Nanobody substitutions against an Azoarcus anti-anti-sigma factor

The site posed a mixed chemical problem: an exposed strand offering backbone hydrogen bonds lay beside a helix carrying hydrophobic, polar and oppositely charged side chains. The target was an anti-anti-sigma factor from Azoarcus, possibly a single domain of it, and the binder was a nanobody. All structures and outcomes here came from computational prediction, and none was measured in an assay.

Target sequence: MSHPADTDQPDAEDRLRVALTGDVDIYAAETLKAQLLDQLLRTRVLELDLAEVSLIDTAGMQILVLLKRTAEREGRELRLSQHSATAAEAIQFLGLGPFFGDPLPIQPQWT

Starting nanobody: QVQLVESGGGLVQPGRSLRLSCAASGYTISDKTMAWYRQAPGKQRELVASINSAGVMIYADSVKGRFTISRDNGKNTVYLQMNSLKPEDTAVYYCNVDIHKYWGQGTQVTVSS

Predicted starting complex, target first:
Amino acid sequence: MSHPADTDQPDAEDRLRVALTGDVDIYAAETLKAQLLDQLLRTRVLELDLAEVSLIDTAGMQILVLLKRTAEREGRELRLSQHSATAAEAIQFLGLGPFFGDPLPIQPQWT
Amino acid sequence: QVQLVESGGGLVQPGRSLRLSCAASGYTISDKTMAWYRQAPGKQRELVASINSAGVMIYADSVKGRFTISRDNGKNTVYLQMNSLKPEDTAVYYCNVDIHKYWGQGTQVTVSS
């Protein structure tokens, strides 16, 4: 595919839903940023399914913050959904719920 | 000098499995993001799955739970295990190295009864 996407309106690029899997942490940070930005900049709405995020630390959270700010700057939208317990707890712990604006699941994850 | 050789495509019935391989030569993939994309007739090329050098994976929602991307850095190869194949998975599948930098020629996957 040539790069006519700058001038086209393909239907598949209006919304993109992808699942993120693995440890979203300091060790993944540089390559994860590029990986997720690539997806964000190809759609008007990017939905990230966080059900399979097994770990997220401060560096991983900073990448999600960067994605949200980039989406706003570029006139795009980032939505987070299906949060794993770990992801939801990290967002709540850091007080970032209002910043992202997505509903967080409330589940008993401990026993 | 850089070559990506895809293999493992074919014609299969719905519900069956295929495993795609992409062997890279002339380029070391161990510190790179690898991906599989697909393009069905009349559609835009879309991401199927990607895996970064730290093992973090992204899957298109349409293949989540059915497809698994993996890598073997020792063999300089990336794989796509495709289970529970559906007719809508019919497409040419392309290997991508280093976030759009290098592309394979594609391998056809056809799922029909």

Numbering ran sequentially along each chain, without an antibody scheme. In the starting model, the binder's CDR2 paired with the target strand at A19 and T21, while CDR3 lay against the helix around target D38. Framework residues D61 and K64 formed salt bridges with target R17 and D49, respectively. Each trial was compared with the baseline, the best design up to that point, and every substitution was in the binder.

Trial 1 combined S50E and Y59H in CDR2. S50 had grazed target Q35, and Y59 had paired backbone to backbone with target A19. With both in place, the binder was predicted to fall far below the baseline. No reliable pose emerged. Glutamate may have brought too much bulk or charge against the helix, but its effect could not be separated from that of histidine.

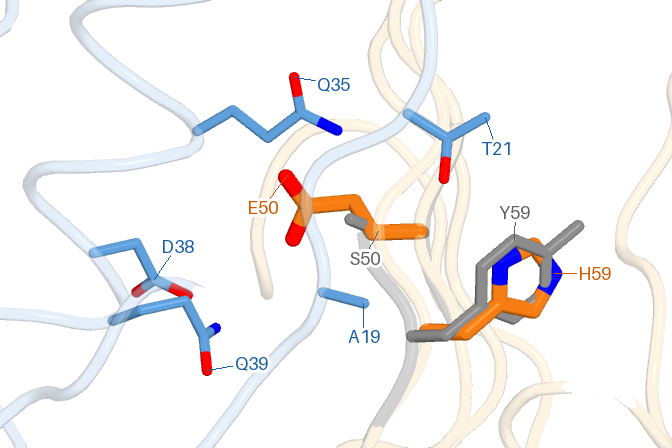
S50E and Y59H overlaid on the earlier pose near target A19 and Q35, with old side chains gray, new ones orange and target residues blue. The close-ups each come from a single predicted structure, whose polar contacts are dashed; some don't hold up in repeat predictions, and the text doesn't count them.

Trial 2 paired M34A in CDR1 with M57S in CDR2. M34 had no lasting target contact, while M57 packed against target T21 and hydrogen-bonded to its backbone. On this prediction, binding would be about the same, so the baseline stayed. S57 lost the packing but kept the backbone bond, suggesting that the methionine side chain contributed little.

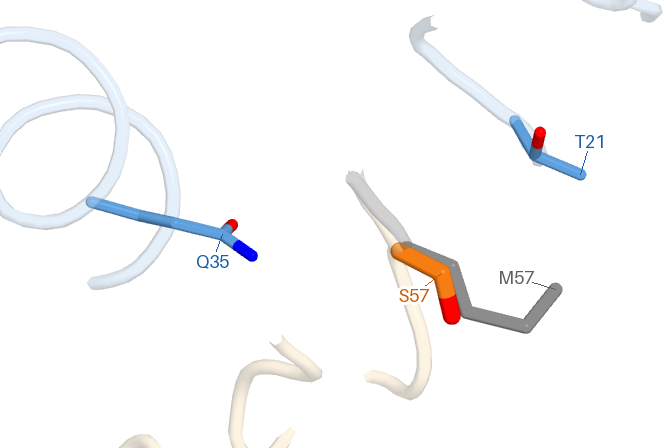
M57S with target T21 and Q35.

Trial 3 made S50L and A54W, replacing the serine beside target Q35 and a CDR2 alanine that rested on target A28. The modelled mutant looked like a large step backward. It had no dependable placement on the target. Both substitutions added bulk close to the helix, so crowding at either position was plausible.

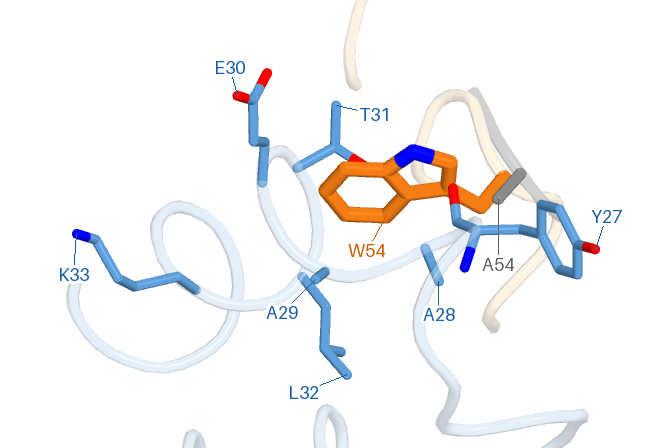
A54W overlaid on the earlier pose near target Y27, A28 and T31.

Trial 4 introduced I51N and I58M in CDR2. I51 made no steady contact, whereas I58 packed against target V18, Q35 and L36, between strand and helix. With these substitutions, predicted binding was poorer. M58 kept those partners and reached target L20, and binder Y37 gained a hydrogen bond to target Q39, but binder M57 stopped packing on target T21. Flexible methionine may have fitted less snugly, or asparagine may have unsettled the loop.

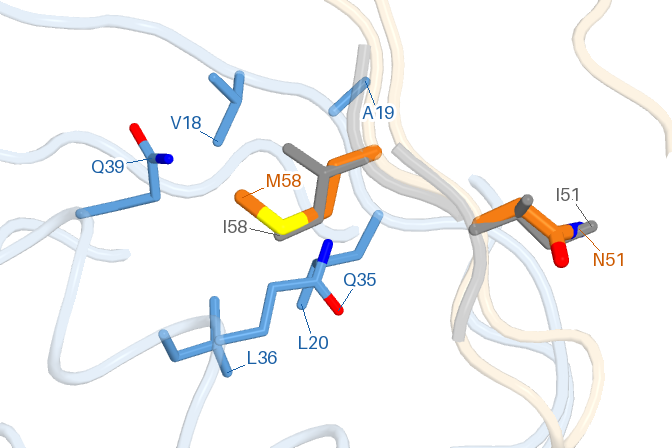
I51N and I58M with target V18, L20, Q35 and L36.

Trial 5 tested M34A with M57A, again removing a methionine without steady contacts and the one lying on target T21. The resulting binder roughly matched the baseline in the prediction and was not kept. A57 retained the backbone pairing, while binder I58 shifted from target Q35 toward L20 and Q39. Together with the serine result, this suggested that position 57 worked mainly through its main chain.

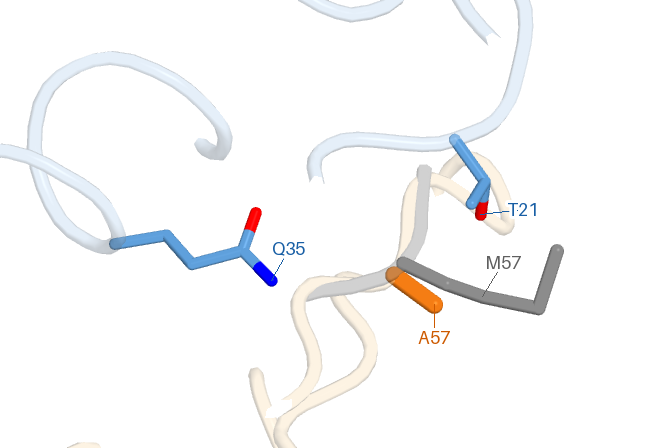
M57A with target T21 and Q35.

Trial 6 combined I51L, at a position with no steady contact, and I99D in CDR3, where isoleucine packed against target A34, Q35 and D38. The prediction was for much weaker binding. No convincing complex was obtained. Aspartate would have removed hydrophobic surface and put a negative charge near target D38, a likely penalty, although I51L could have contributed.

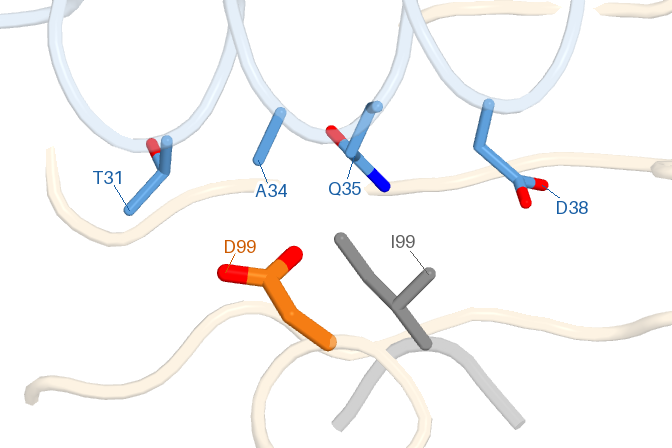
I99D with target A34, Q35 and D38.

Trial 7 made V56A alone, shortening a CDR2 side chain that packed on target A28 and L32. Computationally, this mutant looked like a major setback. The binder no longer settled into a credible pose. Since nothing else had changed, the loss belonged to this position, and valine's branched methyl groups probably supplied packing that alanine could not.

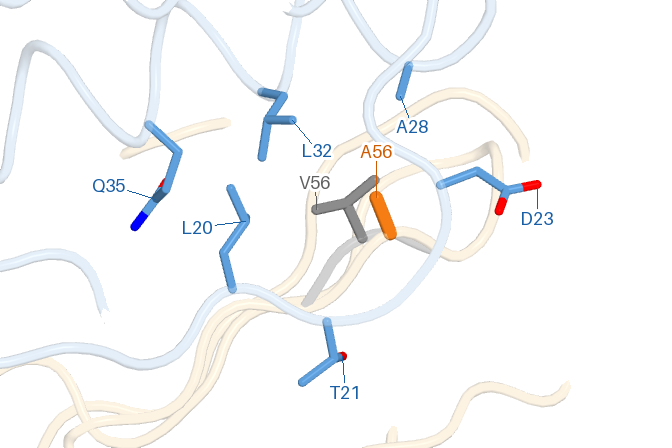
V56A with target L20, A28 and L32.

Trial 8 paired M57S with H100G. M57 lay on target T21, and H100 in CDR3 packed against and hydrogen-bonded to target D38 and R42. Binding was expected to be poorer with this pair. S57 kept its backbone pairing, but G100 had no lasting contact, and small gains elsewhere did not compensate. Because M57S had been tolerated in trial 2, losing histidine was the likelier cause.

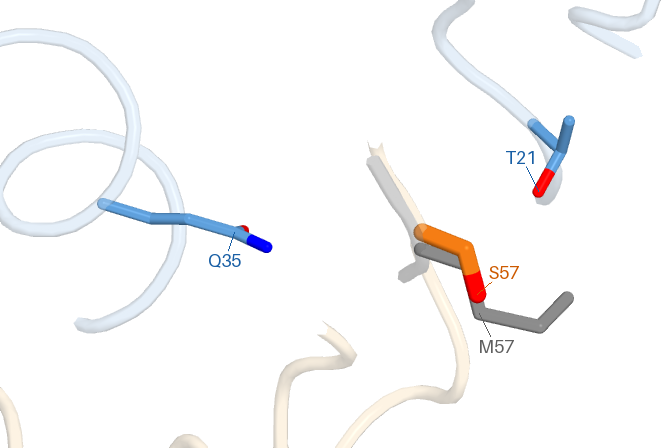
M57S with target T21 and Q35.

Trial 9 made S50R and I51L, changing the serine that brushed target Q35 and its neighbor, which had no steady contact. With these in place, the modelled binder badly underperformed the baseline. Its pose was unresolved. Arginine may have been too long for the space beside the helix, though I51L again confounded the reading.

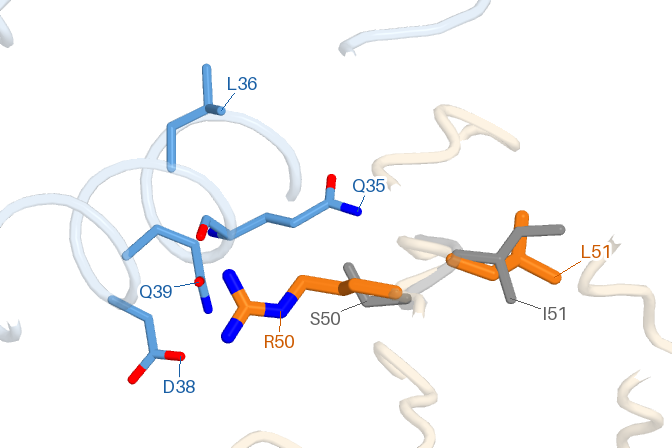
S50R and I51L overlaid on the earlier pose near target Q35, D38 and Q39.

Trial 10 introduced I58F and Y59R. I58 had packed against target V18, Q35 and L36, and Y59 had paired with the backbone of target A19. On this prediction, binding would be far weaker. There was no trustworthy pose to inspect. A rigid ring might not have fitted between strand and helix, or arginine might have disturbed the strand pairing.

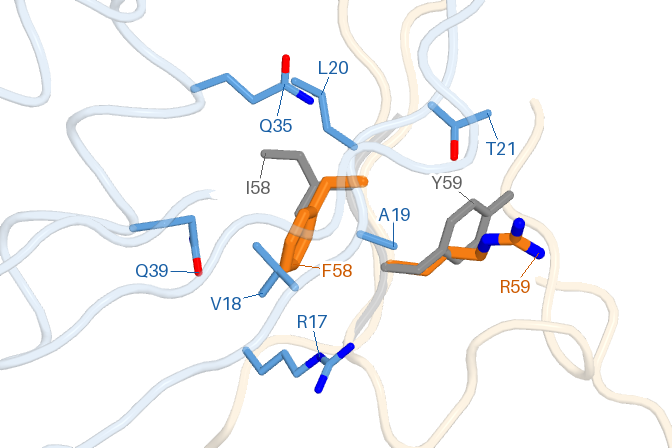
I58F and Y59R overlaid on the earlier pose near target V18, A19 and Q35.

Trial 11 tested S50Y alone, at the serine that lightly touched target Q35. In the model, the mutant looked like a severe step backward. No well-defined complex formed. This isolated position 50, and the simplest inference, consistent with glutamate, leucine and arginine there, was that the light contact concealed very little spare room.

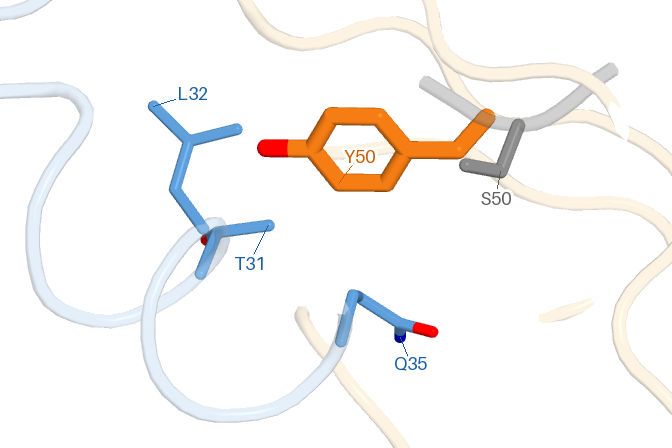
S50Y with target T31, L32 and Q35.

Trial 12 made H100R alone, replacing the histidine that packed against and hydrogen-bonded to target D38 and R42. Predicted binding was better, and this became the baseline. R100 still packed on both residues and formed a salt bridge with D38. That charge pairing apparently outweighed the nearby positive charge of target R42.

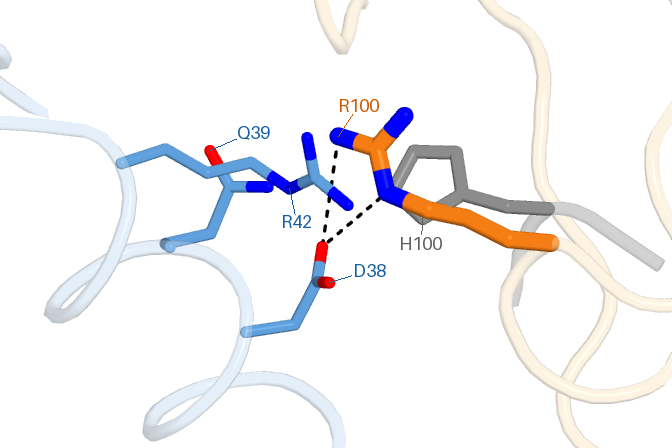
H100R with target D38, Q39 and R42.

Trial 13 combined S50T and I58F. In the new baseline, S50 packed on and hydrogen-bonded to target Q35, while I58 touched target V18, L32, Q35 and L36. The double mutant was predicted to fall well short of the baseline. It yielded no reliable pose. Threonine added only a methyl group, but with phenylalanine also present, the trial could not show whether that alone was too much.

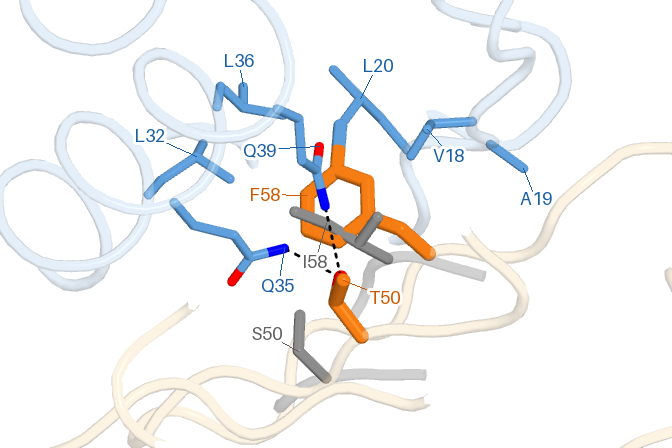
S50T and I58F with target V18, L32, Q35 and L36.

Trial 14 paired A54L with R100K. A54 rested on target A28, and R100 held the salt bridge to target D38. The computed result pointed to much weaker binding. The binder could not be placed with confidence. Lysine preserved the charge, so crowding by leucine seemed the likelier cause, in line with A54W, although arginine's particular shape might also have mattered.

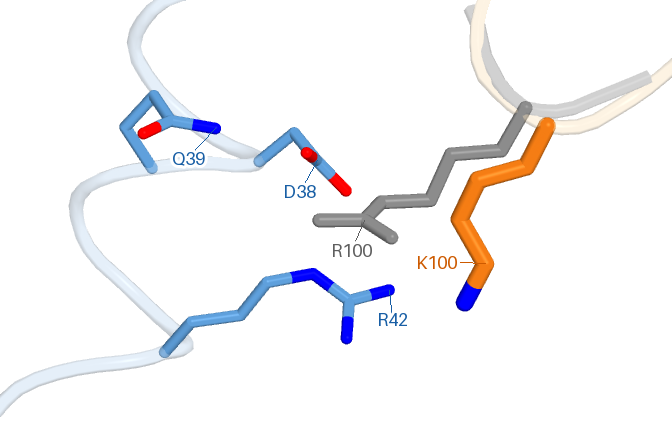
R100K overlaid on the earlier pose near target D38 and R42.

Trial 15 made T33L and I99K. T33 in CDR1 had skimmed target T31, and I99 had packed on target A34, Q35 and D38. As modelled, the mutant looked like a large step backward. L33 packed on Q35, but K99 touched only D38, without a salt bridge, and binder V56 lost target A28 and L32. Either substitution may have displaced the binder from the packing that trial 7 had highlighted.

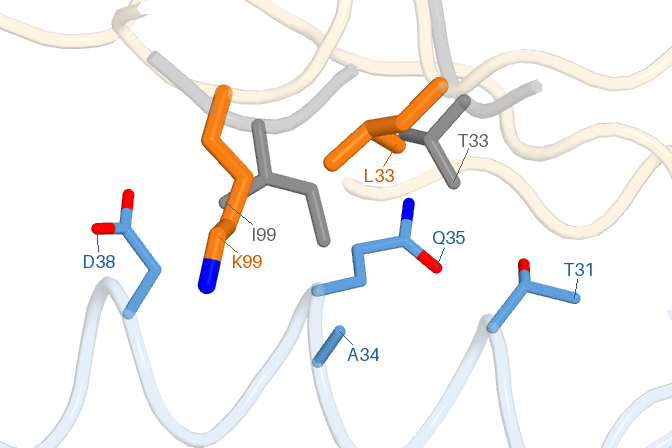
T33L and I99K with target T31, A34, Q35 and D38.

Trial 16 introduced N52S and A54G in CDR2. N52 had hydrogen-bonded to target T31 and the backbone of target A28, on which A54 rested. Binding was expected to be better, and both were carried forward. The new residues touched the helix only lightly, and binder S50 lost its hydrogen bond to target Q35. However, binder S53 now hydrogen-bonded to target T31, and binder V56 reached target V24. The smaller residues probably let the loop reseat, though neither could be credited alone.

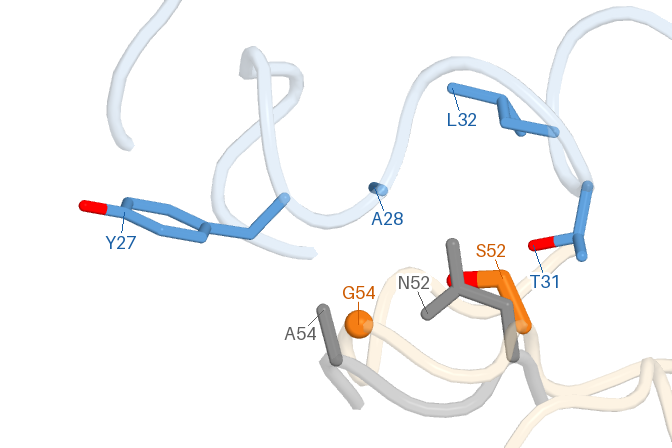
N52S and A54G with target Y27, A28, T31 and L32.

Trial 17 tested R100G alone, removing the arginine that packed on target D38 and R42 and paired with D38's charge. With glycine in place, the binder was predicted to underperform the baseline. G100 made no steady contact, binder I99 lost target D38, and binder S53 lost its bonds to target T31, despite some gains elsewhere. As in trial 8, a side chain here seemed to help anchor CDR3.

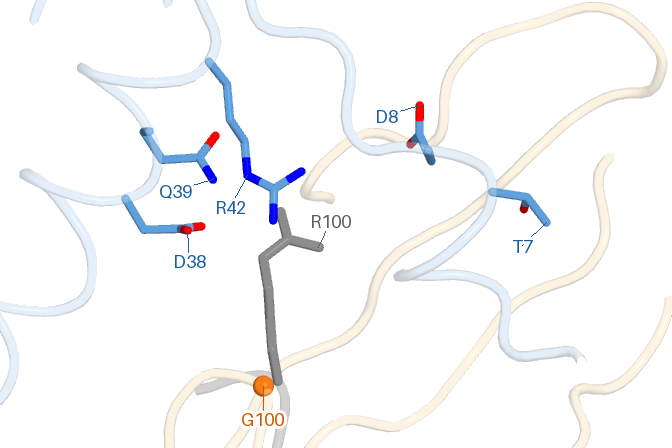
R100G with target D38, Q39 and R42.

Trial 18 combined T33N and I99V. T33 had grazed target T31 and Q35, while I99 packed on target A34, Q35 and D38. On this prediction, binding would be stronger, and the pair entered the baseline. N33 hydrogen-bonded to Q35, V99 kept isoleucine's partners, and binder L47 also packed on Q35. An added polar contact with the hydrophobic packing preserved was a plausible explanation, but the contributions were not separated.

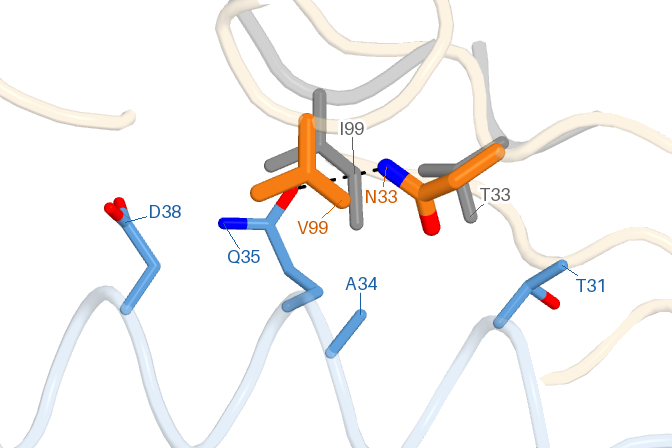
T33N and I99V with target T31, A34, Q35 and D38.

Trial 19 made A35L and V99T. Binder A35 in CDR1 had only brushed target Q35, and V99 packed on target A34, Q35 and D38. The mutant looked like a major setback in the prediction. No dependable pose remained. Leucine may have crowded Q35, or threonine, though shaped like valine, may have put a hydroxyl where a methyl fitted better.

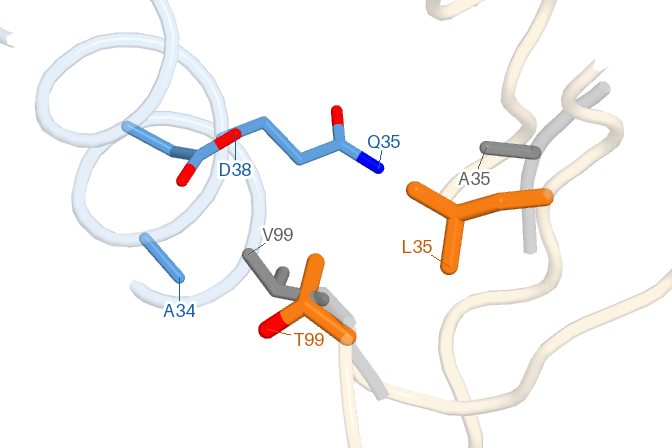
A35L and V99T with target A34, Q35 and D38.

The best design was therefore that of trial 18, carrying T33N, N52S, A54G, I99V and H100R. It had a confidently modelled interface and was predicted to bind far better than the starting nanobody.

Final nanobody: QVQLVESGGGLVQPGRSLRLSCAASGYTISDKNMAWYRQAPGKQRELVASISSGGVMIYADSVKGRFTISRDNGKNTVYLQMNSLKPEDTAVYYCNVDVRKYWGQGTQVTVSS

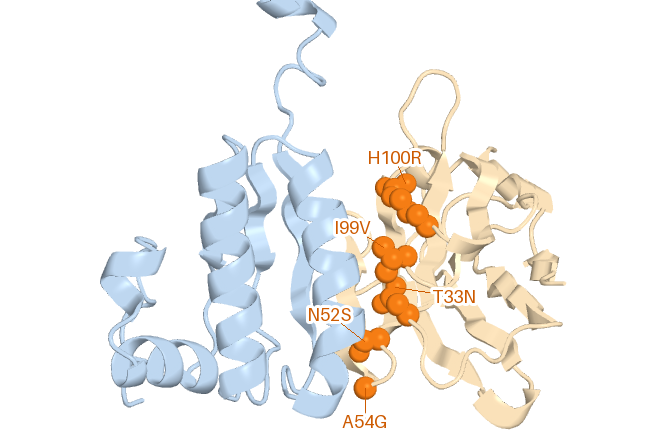
The final complex, with the target pale blue, the binder pale orange and side chains differing from the start as orange spheres.

Overall, the predictions favored a binder that paired with the target strand and fitted closely along the helix. Binder positions 57 and 59 supplied backbone bonds to target T21 and A19, with serine or alanine tolerated at 57. Binder D61 and K64 held salt bridges to target R17 and D49, but were never varied. Branched hydrophobic residues were favored at binder 56, against target V24, A28 and L32, at 58, between strand and helix, and at 99, against target A34, Q35 and D38. Small residues suited binder 50, 52 and 54, asparagine at 33 offered a hydrogen bond to target Q35, and arginine at 100 complemented target D38.

The clearest things to avoid, from single substitutions, were a large ring at binder 50, trimming 56 to alanine and removing the side chain at 100. Paired substitutions also argued, less certainly, against bulk at 35 and 54, an aromatic ring at 58, and polar or charged residues at 99.